# Fitting a Helical Minibinder to a DUF1488 Protein

Let's begin on the surface the binder covers. The target, a DUF1488 domain-containing protein from Bradyrhizobium, offers an isoleucine-rich strand, an acidic loop with a threonine in its middle, and the start of a helix. Our 90-residue minibinder lies across all three.

The target sequence: MDGFKIKIARIEIISPNERGEDLRLAFQFESDQTSFSLPVFLNSREFDDTEVVEVARSKLYEVFRQLCDQCKVWQLSDDERRKLASINARPAS

The starting binder: SSKLKSLIKQLRKVLKKIRKLLKKLKSPKHREIKRRLSRFAKKMEDILDKYEKELEEEEMSEEEEEEYIEKFENKLELAENYADDVKRQL

Co-folded model of the target and the binder:
């Protein structure tokens, strides 16, 4: 499987939270490497209620874009990877 | 397209199921969800009626058809989840 299999596990109408959000869409993400769930909360009055799946997906895109930008500093250079891979070097004789 | 016709049939069936389930919600505490999902079902049926009429009048390109398939698959998934949510409240 290339990349993630993405599906909606559940959509619930909920009591409004502090931000007035009354709709919860739980997305499930699965790949060979990892598996996780993310909820998206919407205020159903702000959107066309027949298109809330598309709205939720758009909000998730923005979340992932921001996370990708924030995690850029976690990348290792090729040199840094080589240094970490060679940590087992024997002491000089 | 047989895929689109199948999706429309499935969606109409789920909308009918939603309406039946909503009739079983008798408590005043369910008045708002009943109003919201009745309105949703009506809007969806109007969208389907409009689309089926347009299909009889015009041929679609393959790109247009694929776009509508995705949109109706999303709407079907949404409707199925709403039906499940109403069932949980019975």
């Amino acid at each position: 499987m290339d990349g993630f299999k993405i599906k909606i596990a559940r959509i619930e109408i909920i009591s409004p939270n502090e931000r007035g959000e009354d709709l919860r869409l739980a997305f499930q993400f699965e790949s060979d490497q990892t598996s996780f769930s993310l909820p998206v909360f919407l205020n159903s009055r702000e959107f066309d209620d027949t298109e809330v799946v598309e709205v939720a997906r758009s909000k998730l895109y923005e979340v992932f874009r921001q996370l990708c930008d924030q995690c850029k500093v976690w990348q290792l250079s090729d040199d840094e990877r080589r240094k970490l891979a060679s940590i087992n070097a024997r002491p000089a004789s | 397209s047989s895929k689109l016709k199948s999706l429309i049939k499935q969606l109409r069936k789920v909308l009918k199921k939603i309406r039946k389930l909503l009739k079983k919600l008798k408590s005043p505490k369910h008045r708002e969800i009943k109003r919201r999902l009745s309105r949703f079902a009506k809007k969806m049926e109007d969208i389907l009626d409009k689309y089926e009429k347009e299909l009889e009048e015009e041929e679609m390109s393959e790109e247009e058809e694929e776009e509508y398939i995705e949109k109706f698959e999303n709407k079907l998934e949404l409707a199925e989840n709403y039906a499940d949510d109403v069932k949980r409240q019975l």

The binder's helix 2 reaches from target I13 to the loop at D48, D49 and T50. Its helix 3 runs from the target's helix along the strand, I8 to I13. Nothing here is measured in a lab; both structures and outcomes are computed. Each variant is built on the current lead, the best design so far, and compared with it.

## 1. N81D

The N81D change seems to hurt predicted binding, so we keep the starting design. On helix 3, aspartate preserves asparagine's packing and backbone hydrogen bond with target I11. Elsewhere, the binder gains a salt bridge to target R57 and loses packing on E54 and R10. Perhaps a negative charge sits poorly against this greasy strand.

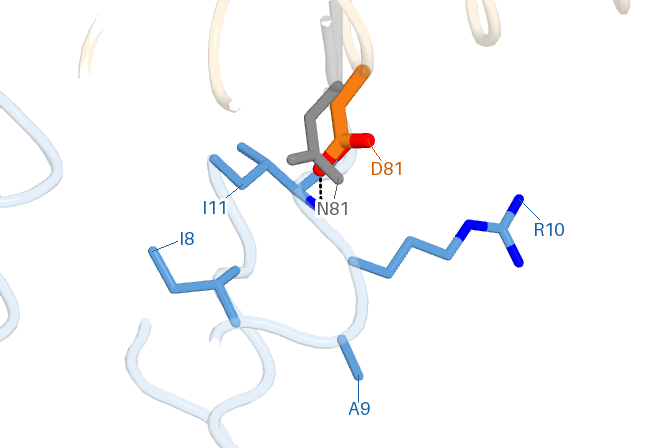
N81D beside target I8 to I11, with the old side chain gray, the new one orange and target residues blue. Here and below, any dashes link polar atoms that lie close in one sampled model; the text counts only contacts that most of the models share.

## 2. M44H

With M44H in place, predicted binding falls sharply, and the edit is dropped. Methionine on helix 2 rests against target T50; with histidine, the binder cannot be placed reliably at all. A rigid, polar ring is probably a poor substitute for a flexible, nonpolar chain here.

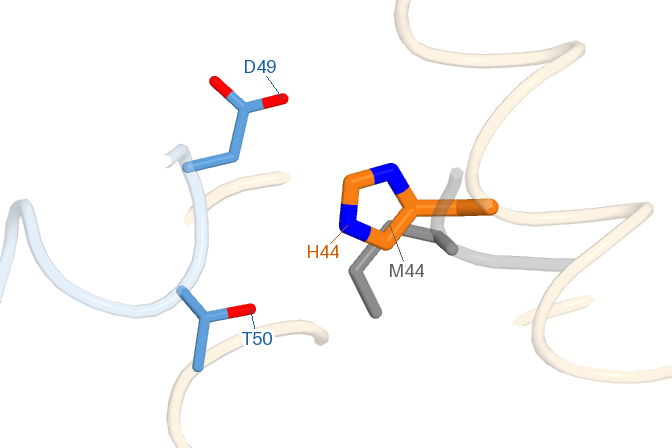
M44H with target D49 and T50.

## 3. K43R/E77I

After K43R/E77I, the binder is predicted to hold on about as tightly as the current lead does. On helix 2, arginine keeps the salt bridge to target D48 but lets go of D49 and T50. On helix 3, isoleucine still touches target I8 but cannot pair with R57. These losses appear tolerable together, though neither edit is kept.

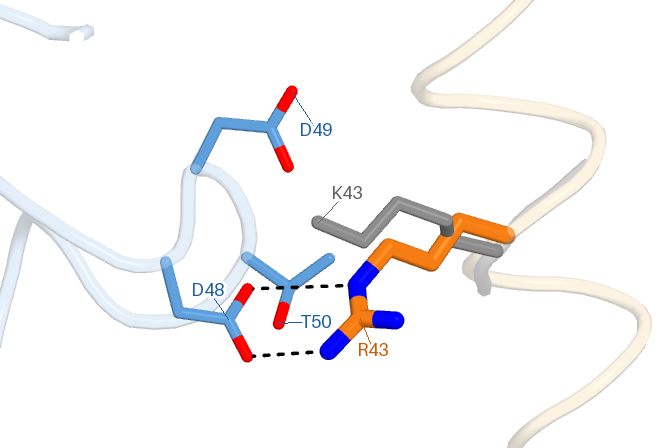
K43R at the target loop, D48 to T50.

## 4. L37Q/R88E

For L37Q/R88E, predicted affinity is diminished, and both edits are left behind. Glutamine on helix 2 still contacts target I13, while glutamate on helix 3 turns a like-charge encounter with target R10 into a salt bridge. But binder I33 and D85 both lose hold of I13. That may outweigh the new pairing, although we cannot blame either edit alone.

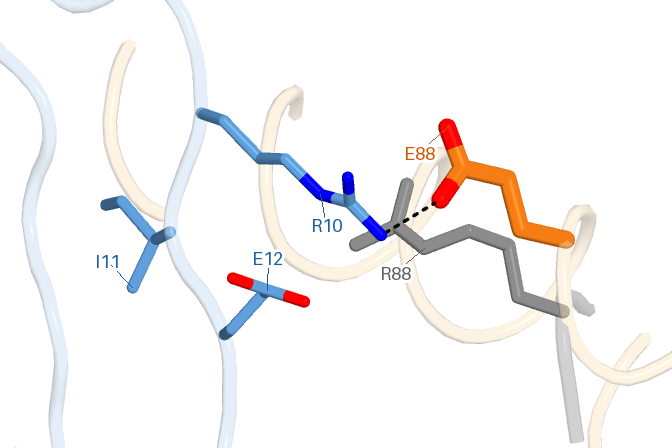
R88E near target R10, I11 and E12.

## 5. M44L/E77D

The M44L/E77D pair seems to weaken modelled binding, so the current lead stands. Leucine only grazes target T50, where methionine packs. Aspartate, a carbon shorter than glutamate, loses target I8 and R57, though binder E70 picks up the latter. Binder K43 also loses its bridge to target D48. Reduced reach at either edited position could be responsible.

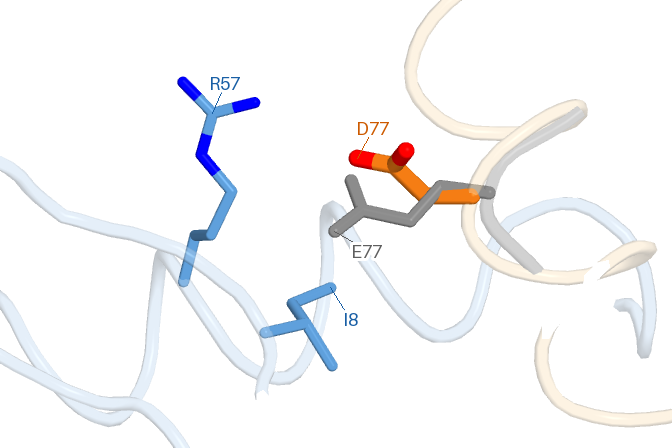
E77D with target I8 and R57.

## 6. E32R/R36K

With E32R/R36K in place, predicted binding rises, and this becomes the current lead. On helix 2, glutamate 32 has no lasting partner, whereas arginine reaches the target's I14 backbone, P16 and D22. Lysine 36 preserves the contacts with target I13, D22 and S44. Trading negative for positive charge near D22 plausibly helps, but the two edits share the credit.

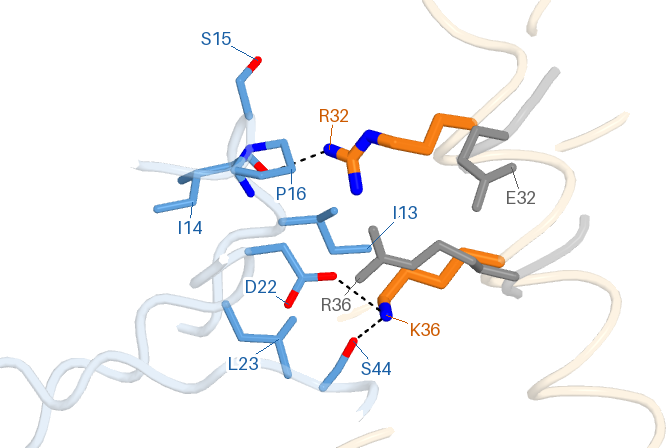
E32R/R36K among target I13, I14, P16, D22 and S44.

## 7. Y82N

After Y82N, the binder is expected to hold on far more loosely than the current lead does, so tyrosine stays. Its ring projects from helix 3 onto target I11, I13 and L23. Asparagine yields no dependable model of the complex, presumably because a small polar group cannot cover that hydrophobic patch.

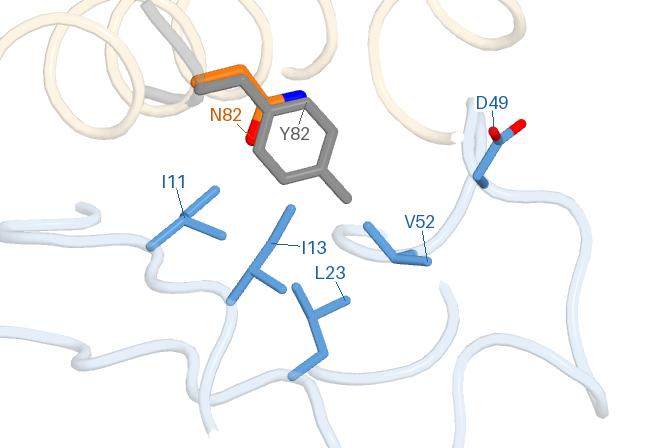
Y82N with target I11, I13, L23, D49 and V52.

## 8. N81L

For N81L, predicted affinity improves, and we carry the edit forward. Leucine gives up the hydrogen bond to the backbone of target I11 but spreads across I8, R10 and I11. Elsewhere some packing is lost, while binder K75 gains a hydrogen bond to target T50. Nonpolar coverage of the strand seems worth more than asparagine's bond.

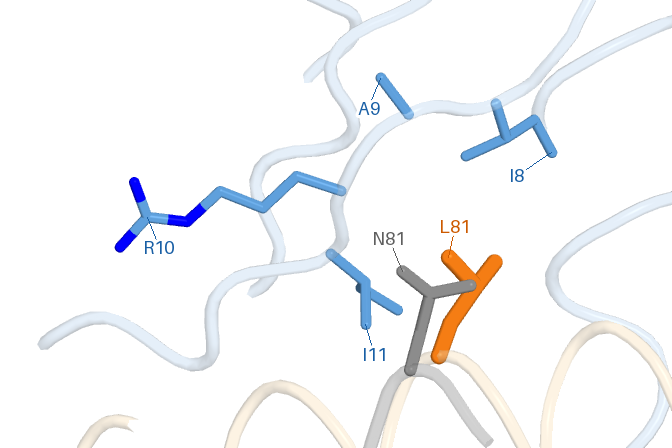
N81L against target I8, A9, R10 and I11.

## 9. K43R

The K43R change, now alone, seems to do nothing to predicted binding. Arginine reproduces lysine's salt bridges to target D48 and D49 and its contact with T50. The acidic loop apparently accepts either long, positive side chain, and we keep lysine.

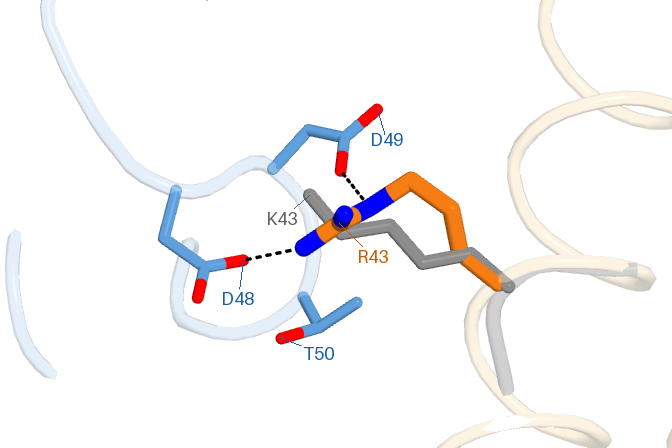
K43R beside target D48, D49 and T50.

## 10. L81K

With L81K in place, computed binding stays level, and leucine remains. Lysine lies along target I8, A9 and I11, leaving R10 and adding a hydrogen bond to the I8 backbone. Why would a charged residue do as well? Its long hydrocarbon stem probably stands in for leucine.

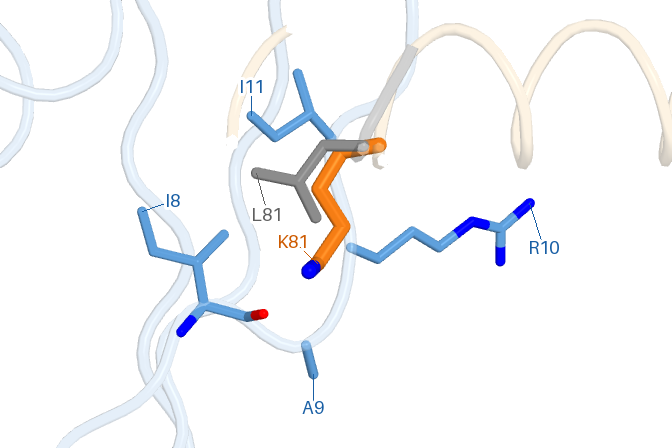
L81K along the target strand, I8 to I11.

## 11. D85F

After D85F, the binder is predicted to grip more tightly, giving us a new lead. On helix 3, aspartate touches target I11 and hydrogen-bonds to the I13 backbone. Phenylalanine gives up that bond and covers I11, E12 and I13. Binder R88 also stops crowding target R10 with its like charge. Again, broader packing on the strand appears to repay a lost hydrogen bond.

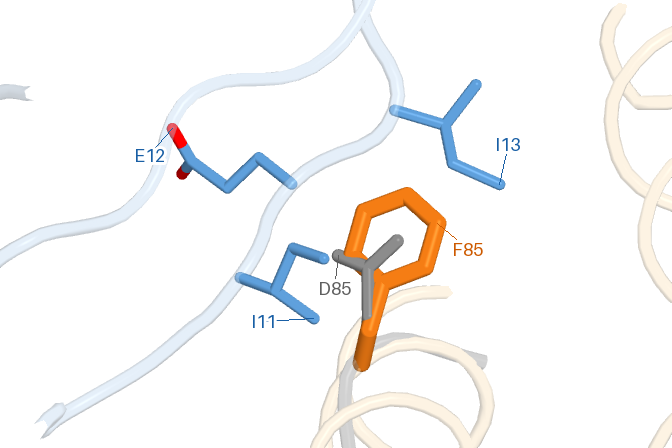
D85F over target I11, E12 and I13.

## 12. R32Y

For R32Y, predicted affinity is retained, and the current lead is unchanged. By now, arginine's only steady contact is a hydrogen bond to the backbone of target I14. Tyrosine instead leans on target I13 and hydrogen-bonds to D22, which looks like an even exchange.

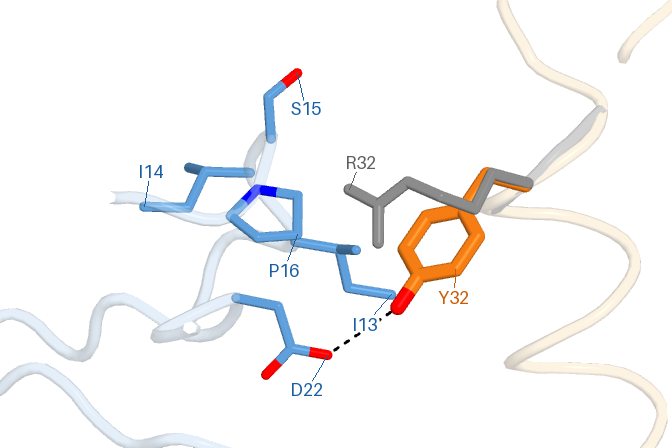
R32Y near target I13 to P16 and D22.

## 13. F85R

The F85R change seems to hurt predicted binding badly, so phenylalanine stays. Arginine keeps target I13 but loses I11 and E12, and the whole binder shifts. Helix 2 gives up contacts with target I13 and I14 and gains others with D49. The ring may help seat the binder in a way a flexible, charged chain cannot.

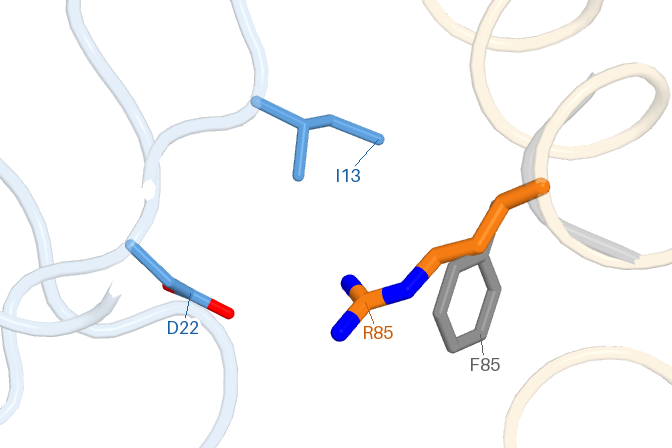
F85R with target I13 and D22, the old binder superimposed on the new pose.

## 14. K75P

With K75P in place, modelled binding falls, and the edit is discarded. Lysine on helix 3 hydrogen-bonds to target T50, including its backbone; proline hardly reaches it. Binder I47 and L78 lose T50 too, and new salt bridges elsewhere do not compensate. Proline lacks a backbone amide hydrogen, so it may also distort the helix.

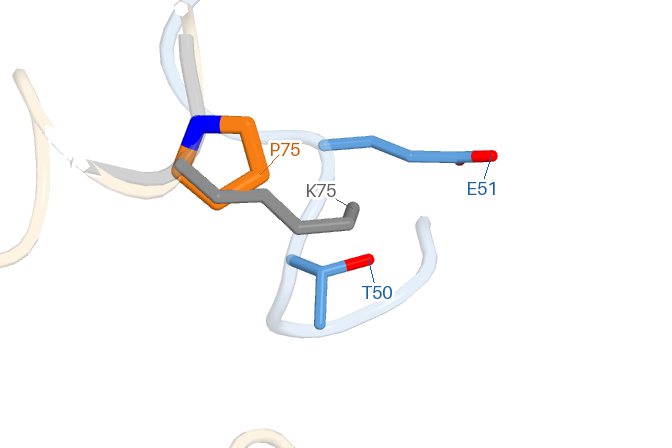
K75P beside target T50 and E51.

## 15. E77Q

After E77Q, the binder is expected to hold on about as tightly as the current lead does. The salt bridge to target R57 becomes a neutral hydrogen bond, suggesting that the charge is dispensable here. We continue with glutamate.

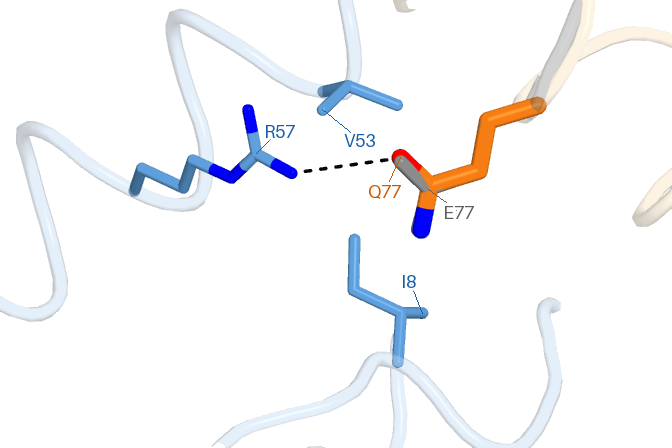
E77Q with target I8, V53 and R57.

## 16. L81Y

For L81Y, computed affinity is diminished, so leucine stays. Tyrosine keeps the packing on target I8, R10 and I11 and even bonds to the I8 backbone. But consider its neighbours: binder Y82, F85 and R88 all lose contact with target I11. The bulky ring may be easing them off the strand.

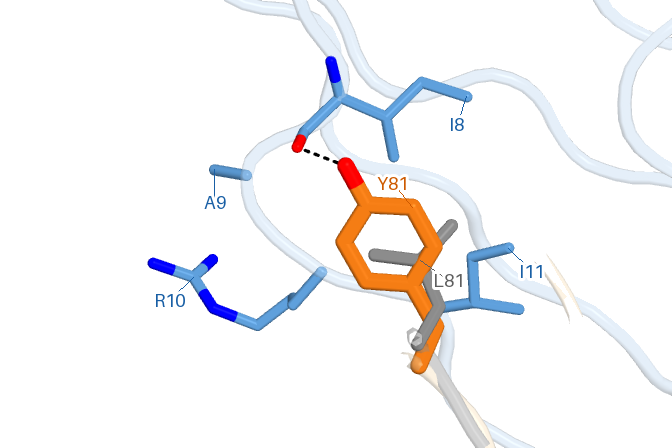
L81Y against target I8 to I11.

## 17. L78F

The L78F change seems to weaken predicted binding and is not kept. Leucine on helix 3 sits against target T50 and V52, and phenylalanine adds V53. Meanwhile, binder K75 loses a hydrogen bond to target T50, and F85 loses target I11. Here too, extra bulk may unsettle nearby contacts.

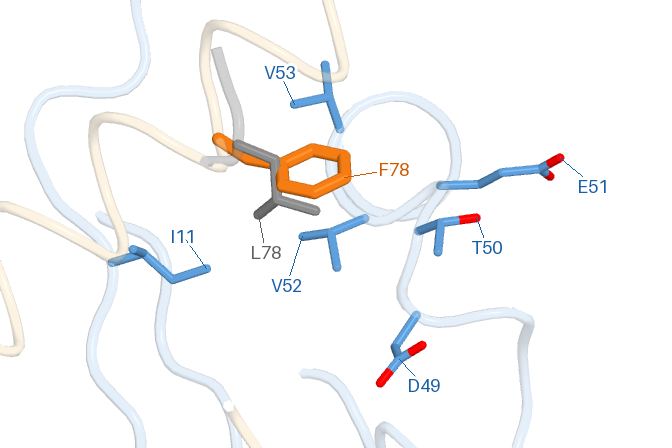
L78F among target I11, T50, V52 and V53.

## 18. R32H

With R32H in place, predicted binding stays level, and we keep arginine. Histidine loses the bond to target I14 and merely brushes I13. Arginine's particular contacts therefore look optional, and the earlier gain from E32R/R36K may owe more to removing glutamate, or to lysine 36.

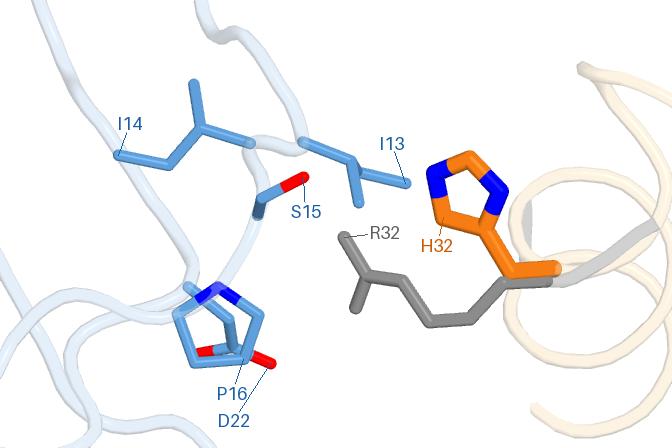
R32H near target I13, I14, P16 and D22.

## 19. R88Y

After R88Y, the modelled grip is about the same as the current lead's, and the edit is set aside. Near the end of helix 3, arginine touches target R10 and hydrogen-bonds to the I11 backbone. Tyrosine finds no stable partner, and binder F85 loses I11 as well. The contacts do not explain why this costs so little.

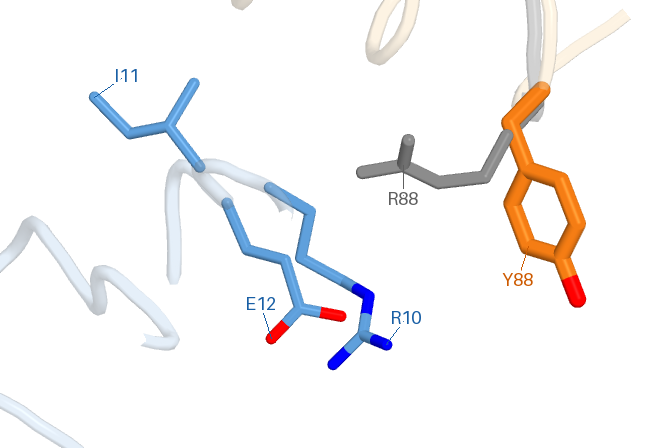
R88Y beside target R10, I11 and E12.

## What this target wants

The best design is variant 11, carrying E32R/R36K/N81L/D85F. It is predicted to bind far better than the starting design, with a confidently modelled interface.

Its sequence: SSKLKSLIKQLRKVLKKIRKLLKKLKSPKHRRIKRKLSRFAKKMEDILDKYEKELEEEEMSEEEEEEYIEKFENKLELAELYADFVKRQL

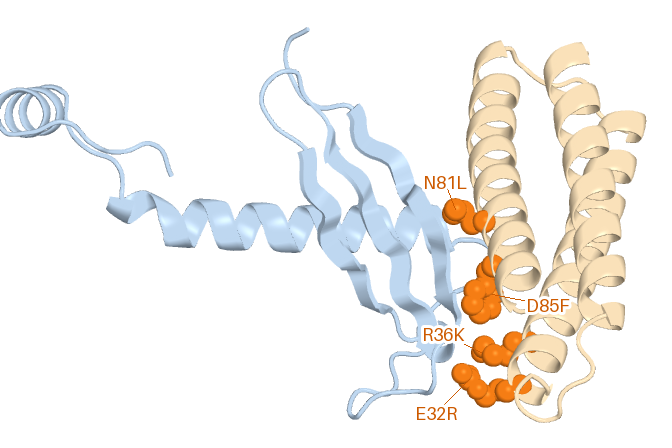
The final complex, with the target pale blue, the binder pale orange and side chains that differ from the start as orange spheres.

Along the target strand from I8 to I13, the predictions favor nonpolar coverage from binder helix 3: leucine or long-stemmed lysine at 81, tyrosine at 82 and phenylalanine at 85, even at the price of hydrogen bonds to the backbone. Around target T50, they favor the binder's flexible M44, hydrogen-bonding K75 and moderately sized L78.

Facing the target's acidic D22, D48 and D49, the favored design has positive side chains at binder positions 36 and 43. Position 32 accepts arginine, tyrosine or histidine, and 77 and 88 each tolerate a neutral replacement.

Above all, the predictions argue against histidine at binder position 44, asparagine at 82 and arginine at 85. They also disfavor aspartate at 81, proline at 75, and large rings at 78 or 81. What they favor is enough side chain to cover the target's hydrophobic surface while leaving the neighbours room to reach it too.